Designing a nanobody against an FG-GAP repeat-containing protein

The target is an FG-GAP repeat-containing protein from Parafilimonas, possibly a single domain of it: MMLLPNIFHKYRCMKPSLFFTCLFLFIFSTVQSAAQSKKFDTTVKMGEQGFRVECNNKNADKNEVTVSPINLQVSGRKPSFSVYGKVLNAFTDDMNDDGRPDLAICVYSGDNDAIGSVVAISYNADKGFDPIFFPDIYLDAKIREGYKGYDVFSPLTGTLMRKFPVYMPGDAADKPTGGTRVVQYKAMMENGRQSFKVLRSYDTK

The starting nanobody, numbered sequentially rather than by an antibody scheme, is: QVQLQESGGGLVQPGGSLRLSCAASGSISDFLWLGWYRQPPGKQREWVATITIGGRTSYADSVKGRFAISRDNAKNTVYLQMNDLKPEDTAVYYCNAYQTGRESWGQGTQVTVSS

Computed backbone of the complex, before any changes:
């Protein structure tokens, strides 16, 4: 069942081989009931330190995420919070230059789970978990042009990289023709909160 | 989508105190940031205070030591205790809440500090 554009779907967390053909089904009747959301339970590390990220992904809109520290000194409570979408990836890097691992959780929403965003959490042994603000792409007129989702996020040397296909007017949903937009973000302090700011944005063919 | 409503503003003399409240229409326990902003007469909206989901508080330099932000998750309410008020604190005060990709603002409450 290939309902999504191919270009970035494979890299988020699920394999296409799960188009799941076969055997099962019948029943398929259709019928299949609505496709069952996959639980996310993944550990990500920088060296021996990191985070376990858990989300059951059972709801279409709002899901609960629990983050457990791995080899980090904490006061004992695991942070839990809601996200609007499904958790499909996570990674760690030193994103605020404090020498400790920080967590990025990739959250996808909208039709076909296409619209990507990030929930990022820094760690401080004395102060606990502290979020890093990730800006709404729709508030940046230059970057949002041709954006319809299918974001892939990755770390690059203390920065956050976002890549997505660019749709030109008239493009079909599965055939973007505007190349790939790359956006690089750096965490900075603004108004009492850590915030990702765009360092640069460019398109590739 | 959560709705926010401020209250507790009013007229107060210099040196006085007020406590602002921000009631939310739903749970605030899962917001990553809760905060207060203000808009002085004829000026742009400016940041006042922030409290994170982890409980870290931060303040603009102009209010540090005089204002205190807090939250009561059981009552879905955010507070701003304002002490030693000065004429330059005169503004409309706005409550703000943020989750992933969603930001909510209250309608504001007027604080006037005048003798």
């Amino acid at each position: 069942m290939m309902l999504l554009p191919n270009i970035f779907h494979k890299y988020r967390c699920m394999k296409p081989s799960l188009f799941f053909t076969c055997l099962f089904l019948f029943i398929f009747s259709t019928v299949q009931s609505a496709a069952q959301s996959k639980k996310f339970d993944t550990t990500v590390k920088m060296g021996e330190q990191g985070f376990r990220v858990e989300c059951n992904n059972k709801n279409a809109d709002k899901n609960e995420v629990t983050v457990s520290p791995i080899n980090l000194q904490v006061s004992g409570r695991k942070p839990s919070f809601s996200v609007y979408g499904k958790v499909l990836n996570a990674f760690t890097d030193d994103m605020n230059d404090d020498g400790r691992p920080d967590l990025a959780i990739c959250v996808y929403s909208g039709d076909n789970d296409a619209i990507g965003s990030v929930v990022a959490i820094s760690y401080n042994a004395d102060k606990g978990f502290d979020p890093i603000f990730f800006p709404d792409i729709y508030l940046d007129a230059k970057i949002r042009e041709g954006y319809k989702g299918y974001d892939v996020f990755s770390p690059l040397t203390g920065t956050l990289m976002r890549k997505f296909p660019v749709y030109m007017p008239g493009d079909a949903a599965d055939k973007p023709t505007g190349g790939t937009r790359v956006v690089q973000y750096k965490a900075m302090m603004e108004n009492g909160r850590q915030s990702f700011k765009v360092l640069r944005s460019y398109d590739t063919k | 989508q959560v709705q926010l409503q401020e209250s507790g503003g009013g007229l107060v003399q210099p040196g006085g105190s007020l406590r602002l409240s921000c009631a939310a229409s739903g749970s605030i326990s899962d917001f990553l940031w809760l905060g207060w902003y203000r808009q002085p007469p004829g000026k742009q909206r400016e940041w006042v205070a922030t409290i994170t989901i982890g409980g870290r508080t931060s303040y603009a330099d102009s209010v540090k030591g005089r204002f205190a932000i807090s939250r009561d998750n059981a009552k879905n309410t955010v507070y701003l205790q304002m002490n030693d008020l000065k004429p330059e604190d005169t503004a409309v005060y706005y409550c703000n809440a943020y989750q992933t990709g969603r930001e909510s603002w209250g309608q504001g409450t007027q604080v006037t500090v005048s003798s």

All structures and outcomes here are computed predictions, and none comes from an assay.

What happens when the binder takes I53F, S58T and Y98H together? Ile53 in CDR2 rests on target Phe81 and Pro131, Ser58 hydrogen-bonds to the target's Gly192 backbone, and Tyr98 in CDR3 meets target Phe133 and the Phe134 backbone. The mutant outperforms the start in silico and becomes the best design so far. Phe53 lies against target Ile121 and Pro131, Thr58 keeps its hydrogen bond, and His98 touches only Phe133. The larger ring at 53 may suit that nonpolar patch, but no edit can be credited separately.

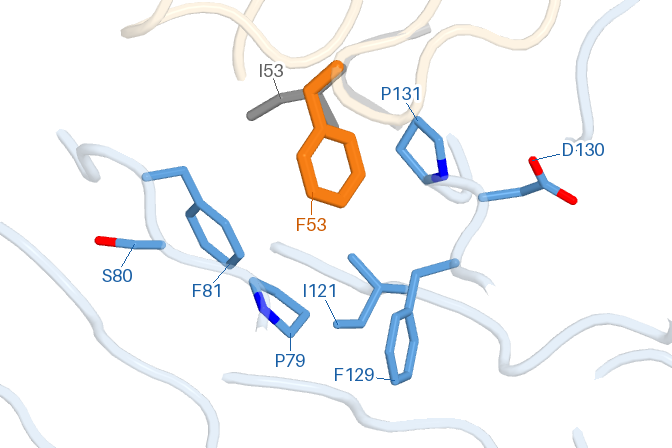
I53F beside target Phe81, Ile121 and Pro131, with the old side chain in gray, the new one in orange and target residues in blue. Only one of the repeated predictions is pictured each time, with dashes for its possible hydrogen bonds; the text follows the consensus of the predictions, so the two can differ.

How does T100Y fare? Thr100 in CDR3 sits against target Val118 and Val119, hydrogen-bonding to the Val118 backbone. The mutant scores far below the best design so far. Tyrosine reaches target Tyr84 but loses the hydrogen bond, and the binder shifts, breaking its Arg102 salt bridge to target Asp61. The ring is probably too bulky for this spot.

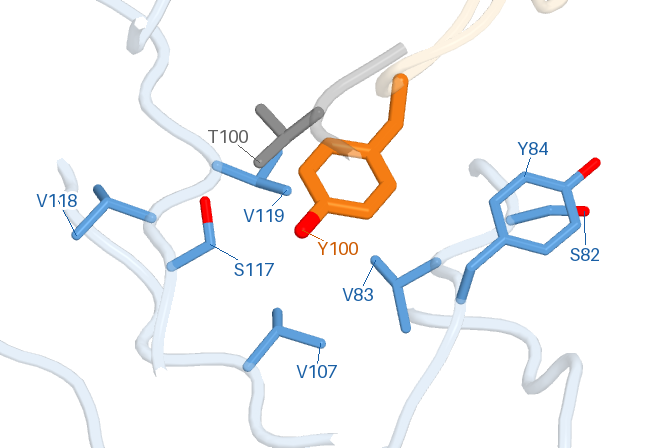
T100Y with target Tyr84, Val118 and Val119.

What does R102G do? Arg102 in CDR3 pairs with target Asp61 and leans on target Tyr84. Predicted affinity falls sharply. Glycine makes no lasting contact, so the likely cost is the loss of both a positive charge and a long side chain. Arg102 stays.

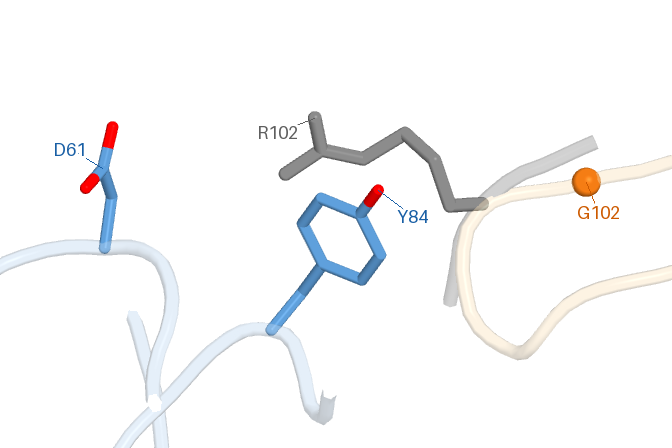
R102G with target Asp61 and Tyr84.

What about L32T, T58V and R102K at once? Leu32 in CDR1 touches target Phe81 and Pro131, Thr58 bonds to the target's Gly192 backbone, and Arg102 pairs with target Asp61. This mutant underperforms badly in silico. The model cannot place it reliably on the target, so there are no contacts to read. Shrinking the leucine or removing the hydroxyl at 58 could matter, but the edits cannot be separated.

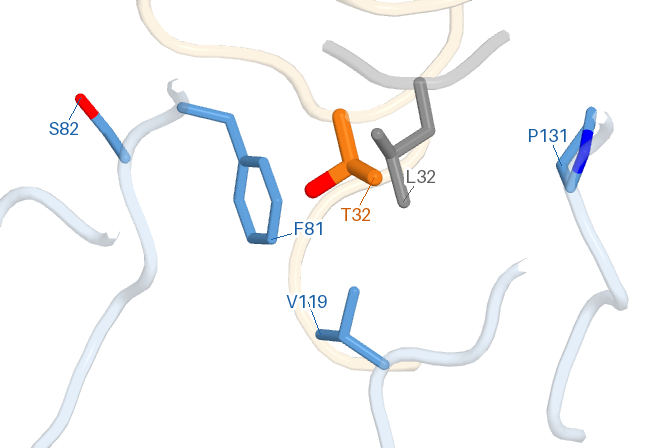
L32T with target Phe81, Val119 and Pro131.

What follows from pairing D30S with R102K? Asp30 in CDR1 forms a salt bridge with target Lys62 and a hydrogen bond with Ser82, though it also lies near the like-charged Glu64. Arg102 still meets target Asp61 and Tyr84. Predicted affinity decreases steeply. Ser30 merely touches Ser82, and Lys102 touches Tyr84 without finding an acidic partner. Losing both salt bridges plausibly explains the drop.

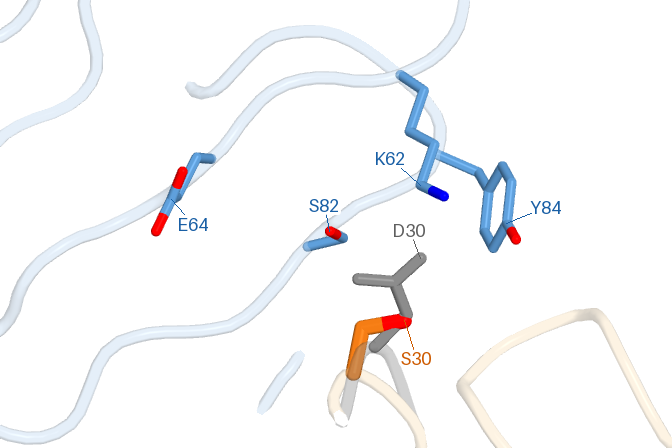
D30S with target Lys62, Glu64 and Ser82.

How do G54T, T58Y and T100G work together? Gly54 in CDR2 grazes target Phe129, while Thr58 and Thr100 bond to the backbones of target Gly192 and Val118. The mutant scores below the best design so far. Thr54 gains a hydrogen bond to the Phe129 backbone and Tyr58 gains one to target Asp130, but both earlier bonds go, and Gly100 only brushes the surface. The lost threonine contacts may outweigh the additions.

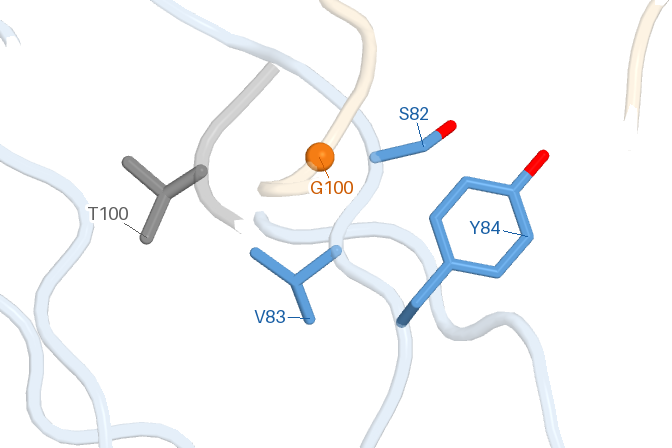
T100G with target Ser82, Val83 and Tyr84, the old binder overlaid on the new pose.

What is the effect of L32R alone? Leu32 lies against the rings of target Phe81 and Pro131. Predicted affinity falls a long way, and no reliable binding arrangement emerges. A long, charged side chain probably fits poorly on this nonpolar patch, a reading that also agrees with the earlier mutant carrying polar threonine here.

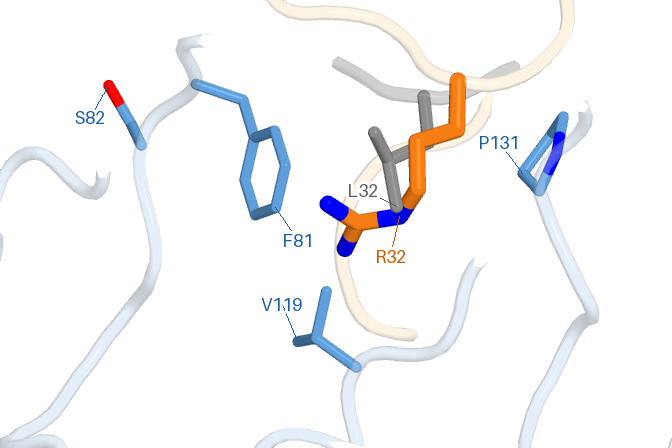
L32R with target Phe81, Val119 and Pro131.

What if D30S comes with H98Y? Asp30 engages target Lys62 and Ser82, and His98 rests on target Phe133. The pair underperforms the best design so far in silico. Tyr98 regains the hydrogen bond to the target's Phe134 backbone, while Ser30 is left touching Phe81, without its salt bridge or hydrogen bond. The missing aspartate is the likelier cause, though this mutant alone cannot settle it.

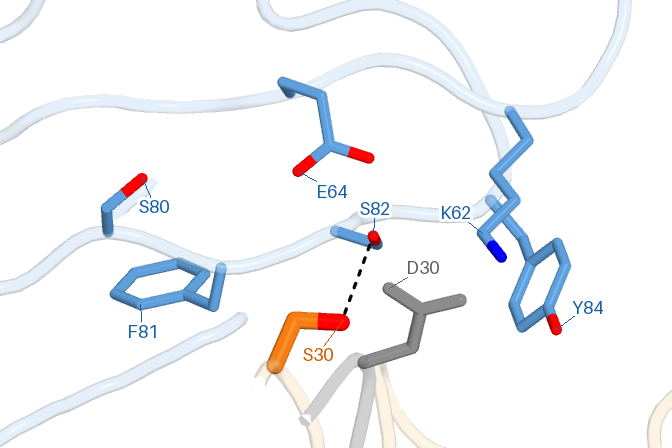
D30S with target Lys62, Phe81 and Ser82.

Where do D30S, W33Y and T52S lead? Asp30 again starts from target Lys62 and Ser82. Trp33 in CDR1 spans target Pro131, Ile132, Phe133 and Arg193, and Thr52 in CDR2 touches Pro131. Predicted affinity decreases greatly. The binder moves and Ser30 loses steady contact. Tyr33 bonds to the backbones of target Pro131 and Gln194 but leaves Ile132 and Phe133, while Ser52 bonds to Asp130. These new hydrogen bonds apparently cannot replace the lost packing and charge pairing.

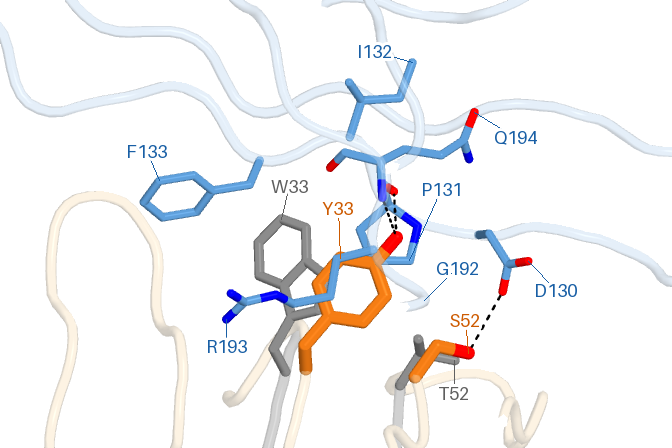
W33Y and T52S with target Asp130, Pro131, Phe133, Arg193 and Gln194.

How does W33F combine with R102K? Trp33 covers the target's Pro131 to Phe133 stretch and Arg193, and Arg102 meets target Asp61 and Tyr84. Predicted affinity rises, and both edits are carried forward. Phe33 keeps the tryptophan's partners with a smaller ring, Lys102 forms a salt bridge with target Asp136, and binder Asp30 and Phe31 reach target Tyr84. Neither edit is isolated, and since R102K also appears in two much weaker predictions, its value may depend on the surrounding residues.

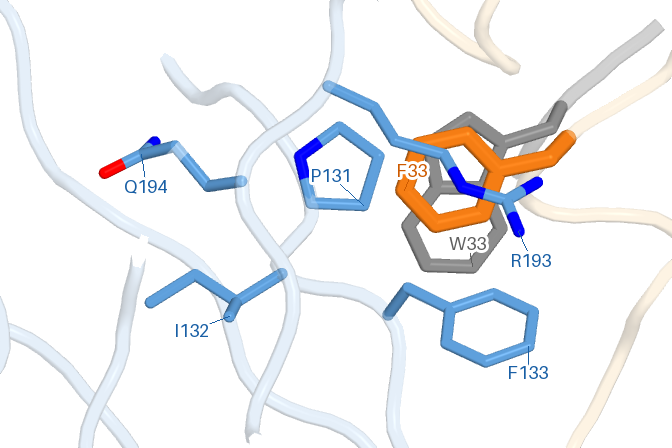
W33F with target Pro131, Ile132, Phe133 and Arg193.

What comes of T52K with F53L? Thr52 touches target Pro131, and Phe53 now spreads across target Pro79, Phe81 and Pro131. The mutant scores below the best design so far. Lys52 adds a salt bridge to target Asp130, but Leu53 retains only Phe81, and binder Asp30 loses contact with target Tyr84. Reduced nonpolar coverage may cost more than the charge pair returns.

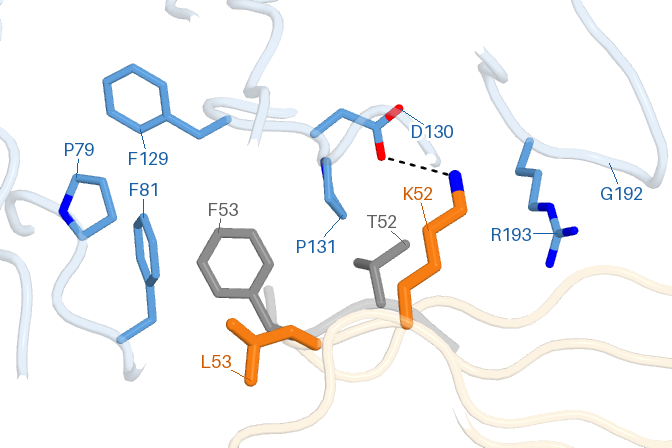
T52K and F53L with target Pro79, Phe81, Asp130 and Pro131.

What does H98Y do by itself? In the best design so far, His98 touches target Phe133 and bonds to the Phe134 backbone. Predicted affinity increases, and the edit is kept. Tyr98 preserves both contacts and also presses against Phe134, while binder Glu103 and Arg56 gain salt bridges to target Arg193 and Asp126. The larger ring seems to fill this site better. That casts further suspicion on D30S in the earlier pairing, and suggests that the first mutant gained despite Y98H.

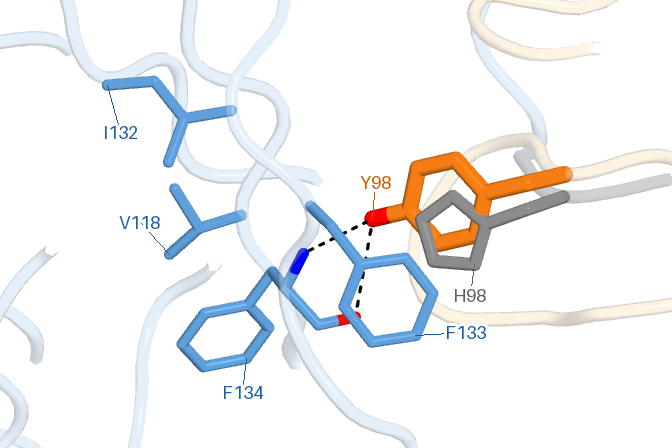
H98Y with target Ile132, Phe133 and Phe134.

How does the interface respond to F33Q? Phe33 contacts target Pro131, Ile132, Phe133 and Arg193. The mutant underperforms the best design so far by a wide margin in silico. Gln33 holds only Pro131, and binder Trp47 and Thr58 lose their hydrogen bonds to the target's Asn191 and Gly192 backbone. A flexible polar side chain probably cannot replace a broad ring that also helps seat its neighbors.

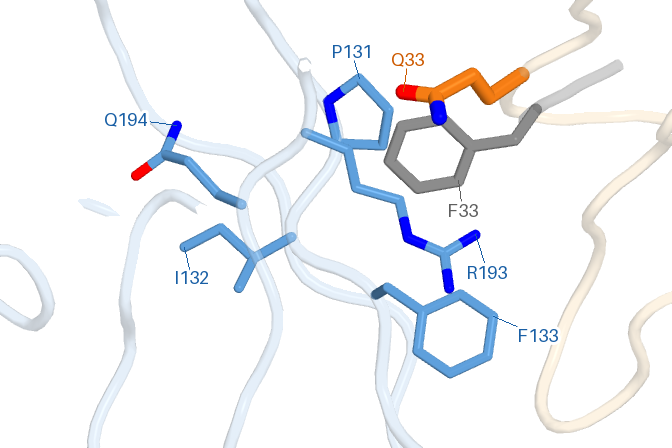
F33Q with target Pro131, Ile132, Phe133 and Arg193.

And D30T on its own? Asp30 pairs with target Lys62 and bonds to Ser82, close to Glu64. Predicted affinity falls. Thr30 touches only target Phe81, and binder Lys102 loses its salt bridge to target Asp136. As the serine mutants also suggest, the aspartate's interactions seem worth more than any relief from repulsion by Glu64.

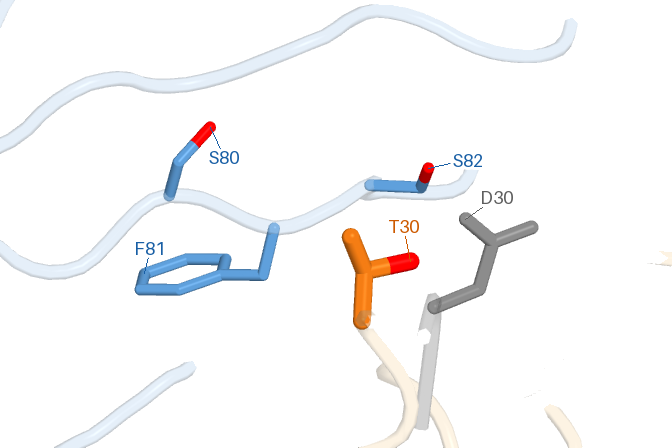
D30T with target Ser80, Phe81 and Ser82, the old binder overlaid on the new pose.

What results from D30T, F33L and F53W together? Asp30 holds target Lys62 and Ser82, Phe33 covers Pro131 to Phe133 and Arg193, and Phe53 meets Phe81, Ile121 and Pro131. The mutant scores well below the best design so far. The binder sits differently: Thr30 bonds to the target's Ser80 backbone, Leu33 loses Ile132 and Phe133, and Trp53 has no stable partner. Leucine may be too small and tryptophan too large, but D30T is already unfavorable alone, so their shares are uncertain.

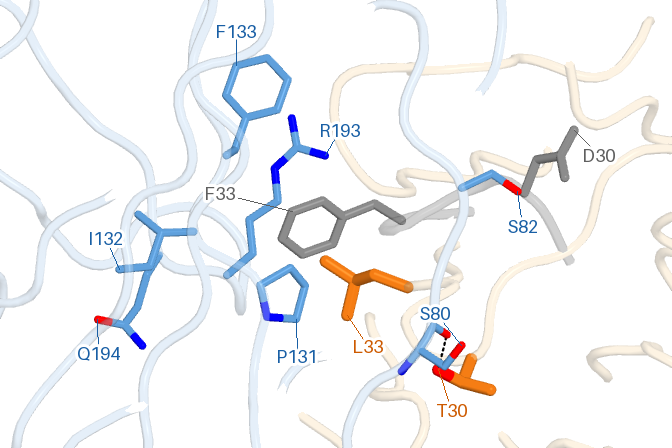
F33L and D30T with target Ser80, Ser82, Pro131, Phe133 and Arg193.

What does Y98V change? Tyr98 lies on target Phe133 and Phe134 and bonds to the Phe134 backbone. Predicted affinity decreases markedly. Val98 keeps only Phe133, and binder Leu32 and Phe53 both come away from target Phe81. Valine lacks the reach and the hydrogen-bonding group that tyrosine and histidine offer, which probably explains the loss.

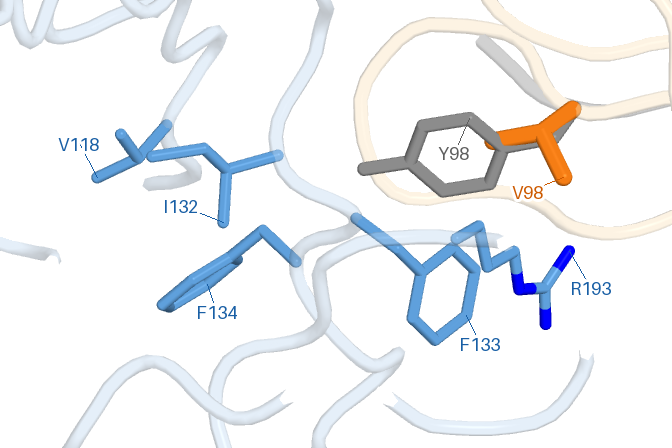
Y98V with target Phe133, Phe134 and Arg193.

The overall best design is the one made by H98Y alone. It carries W33F, I53F, S58T and R102K relative to the start, scores far above it, and has a confidently predicted interface. Its sequence is: QVQLQESGGGLVQPGGSLRLSCAASGSISDFLFLGWYRQPPGKQREWVATITFGGRTTYADSVKGRFAISRDNAKNTVYLQMNDLKPEDTAVYYCNAYQTGKESWGQGTQVTVSS

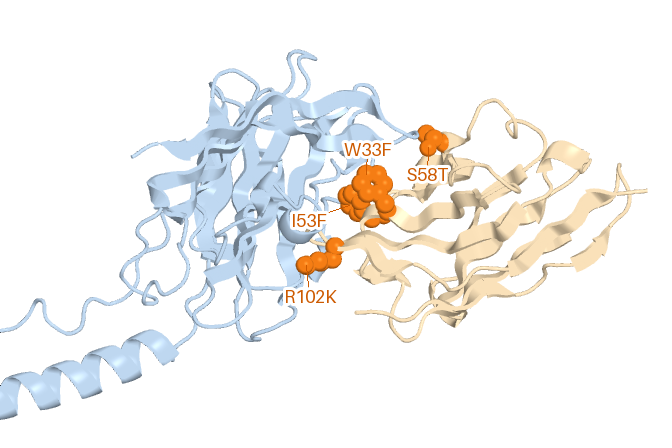
The final complex, with the target in pale blue, the binder in pale orange and side chains that differ from the start as orange spheres.

The predictions favor a binder that covers the target's nonpolar surface around Phe81, Pro131 and Phe133. That means leucine at 32, a nonpolar ring such as phenylalanine at 33, and tyrosine at 98 to reach target Phe134. Phenylalanine at 53 and threonine at 58, which bonds to the target's Gly192 backbone, also belong to the best design, though neither is tested alone. Position 100 suits a compact threonine beside target Tyr84 and Val119.

Around this core, the predictions favor aspartate at 30 for target Lys62 and Ser82, and a positive side chain at 102 that reaches target Asp61 or Asp136. Binder Arg56 and Glu103 add further salt bridges but are never edited. The changes to avoid are a charge at 32, a flexible polar residue at 33, a small one at 98, a bulky ring at 100, and removal of the charge at 30 or 102. Mutants that gain polar contacts while giving up established packing tend to score lower.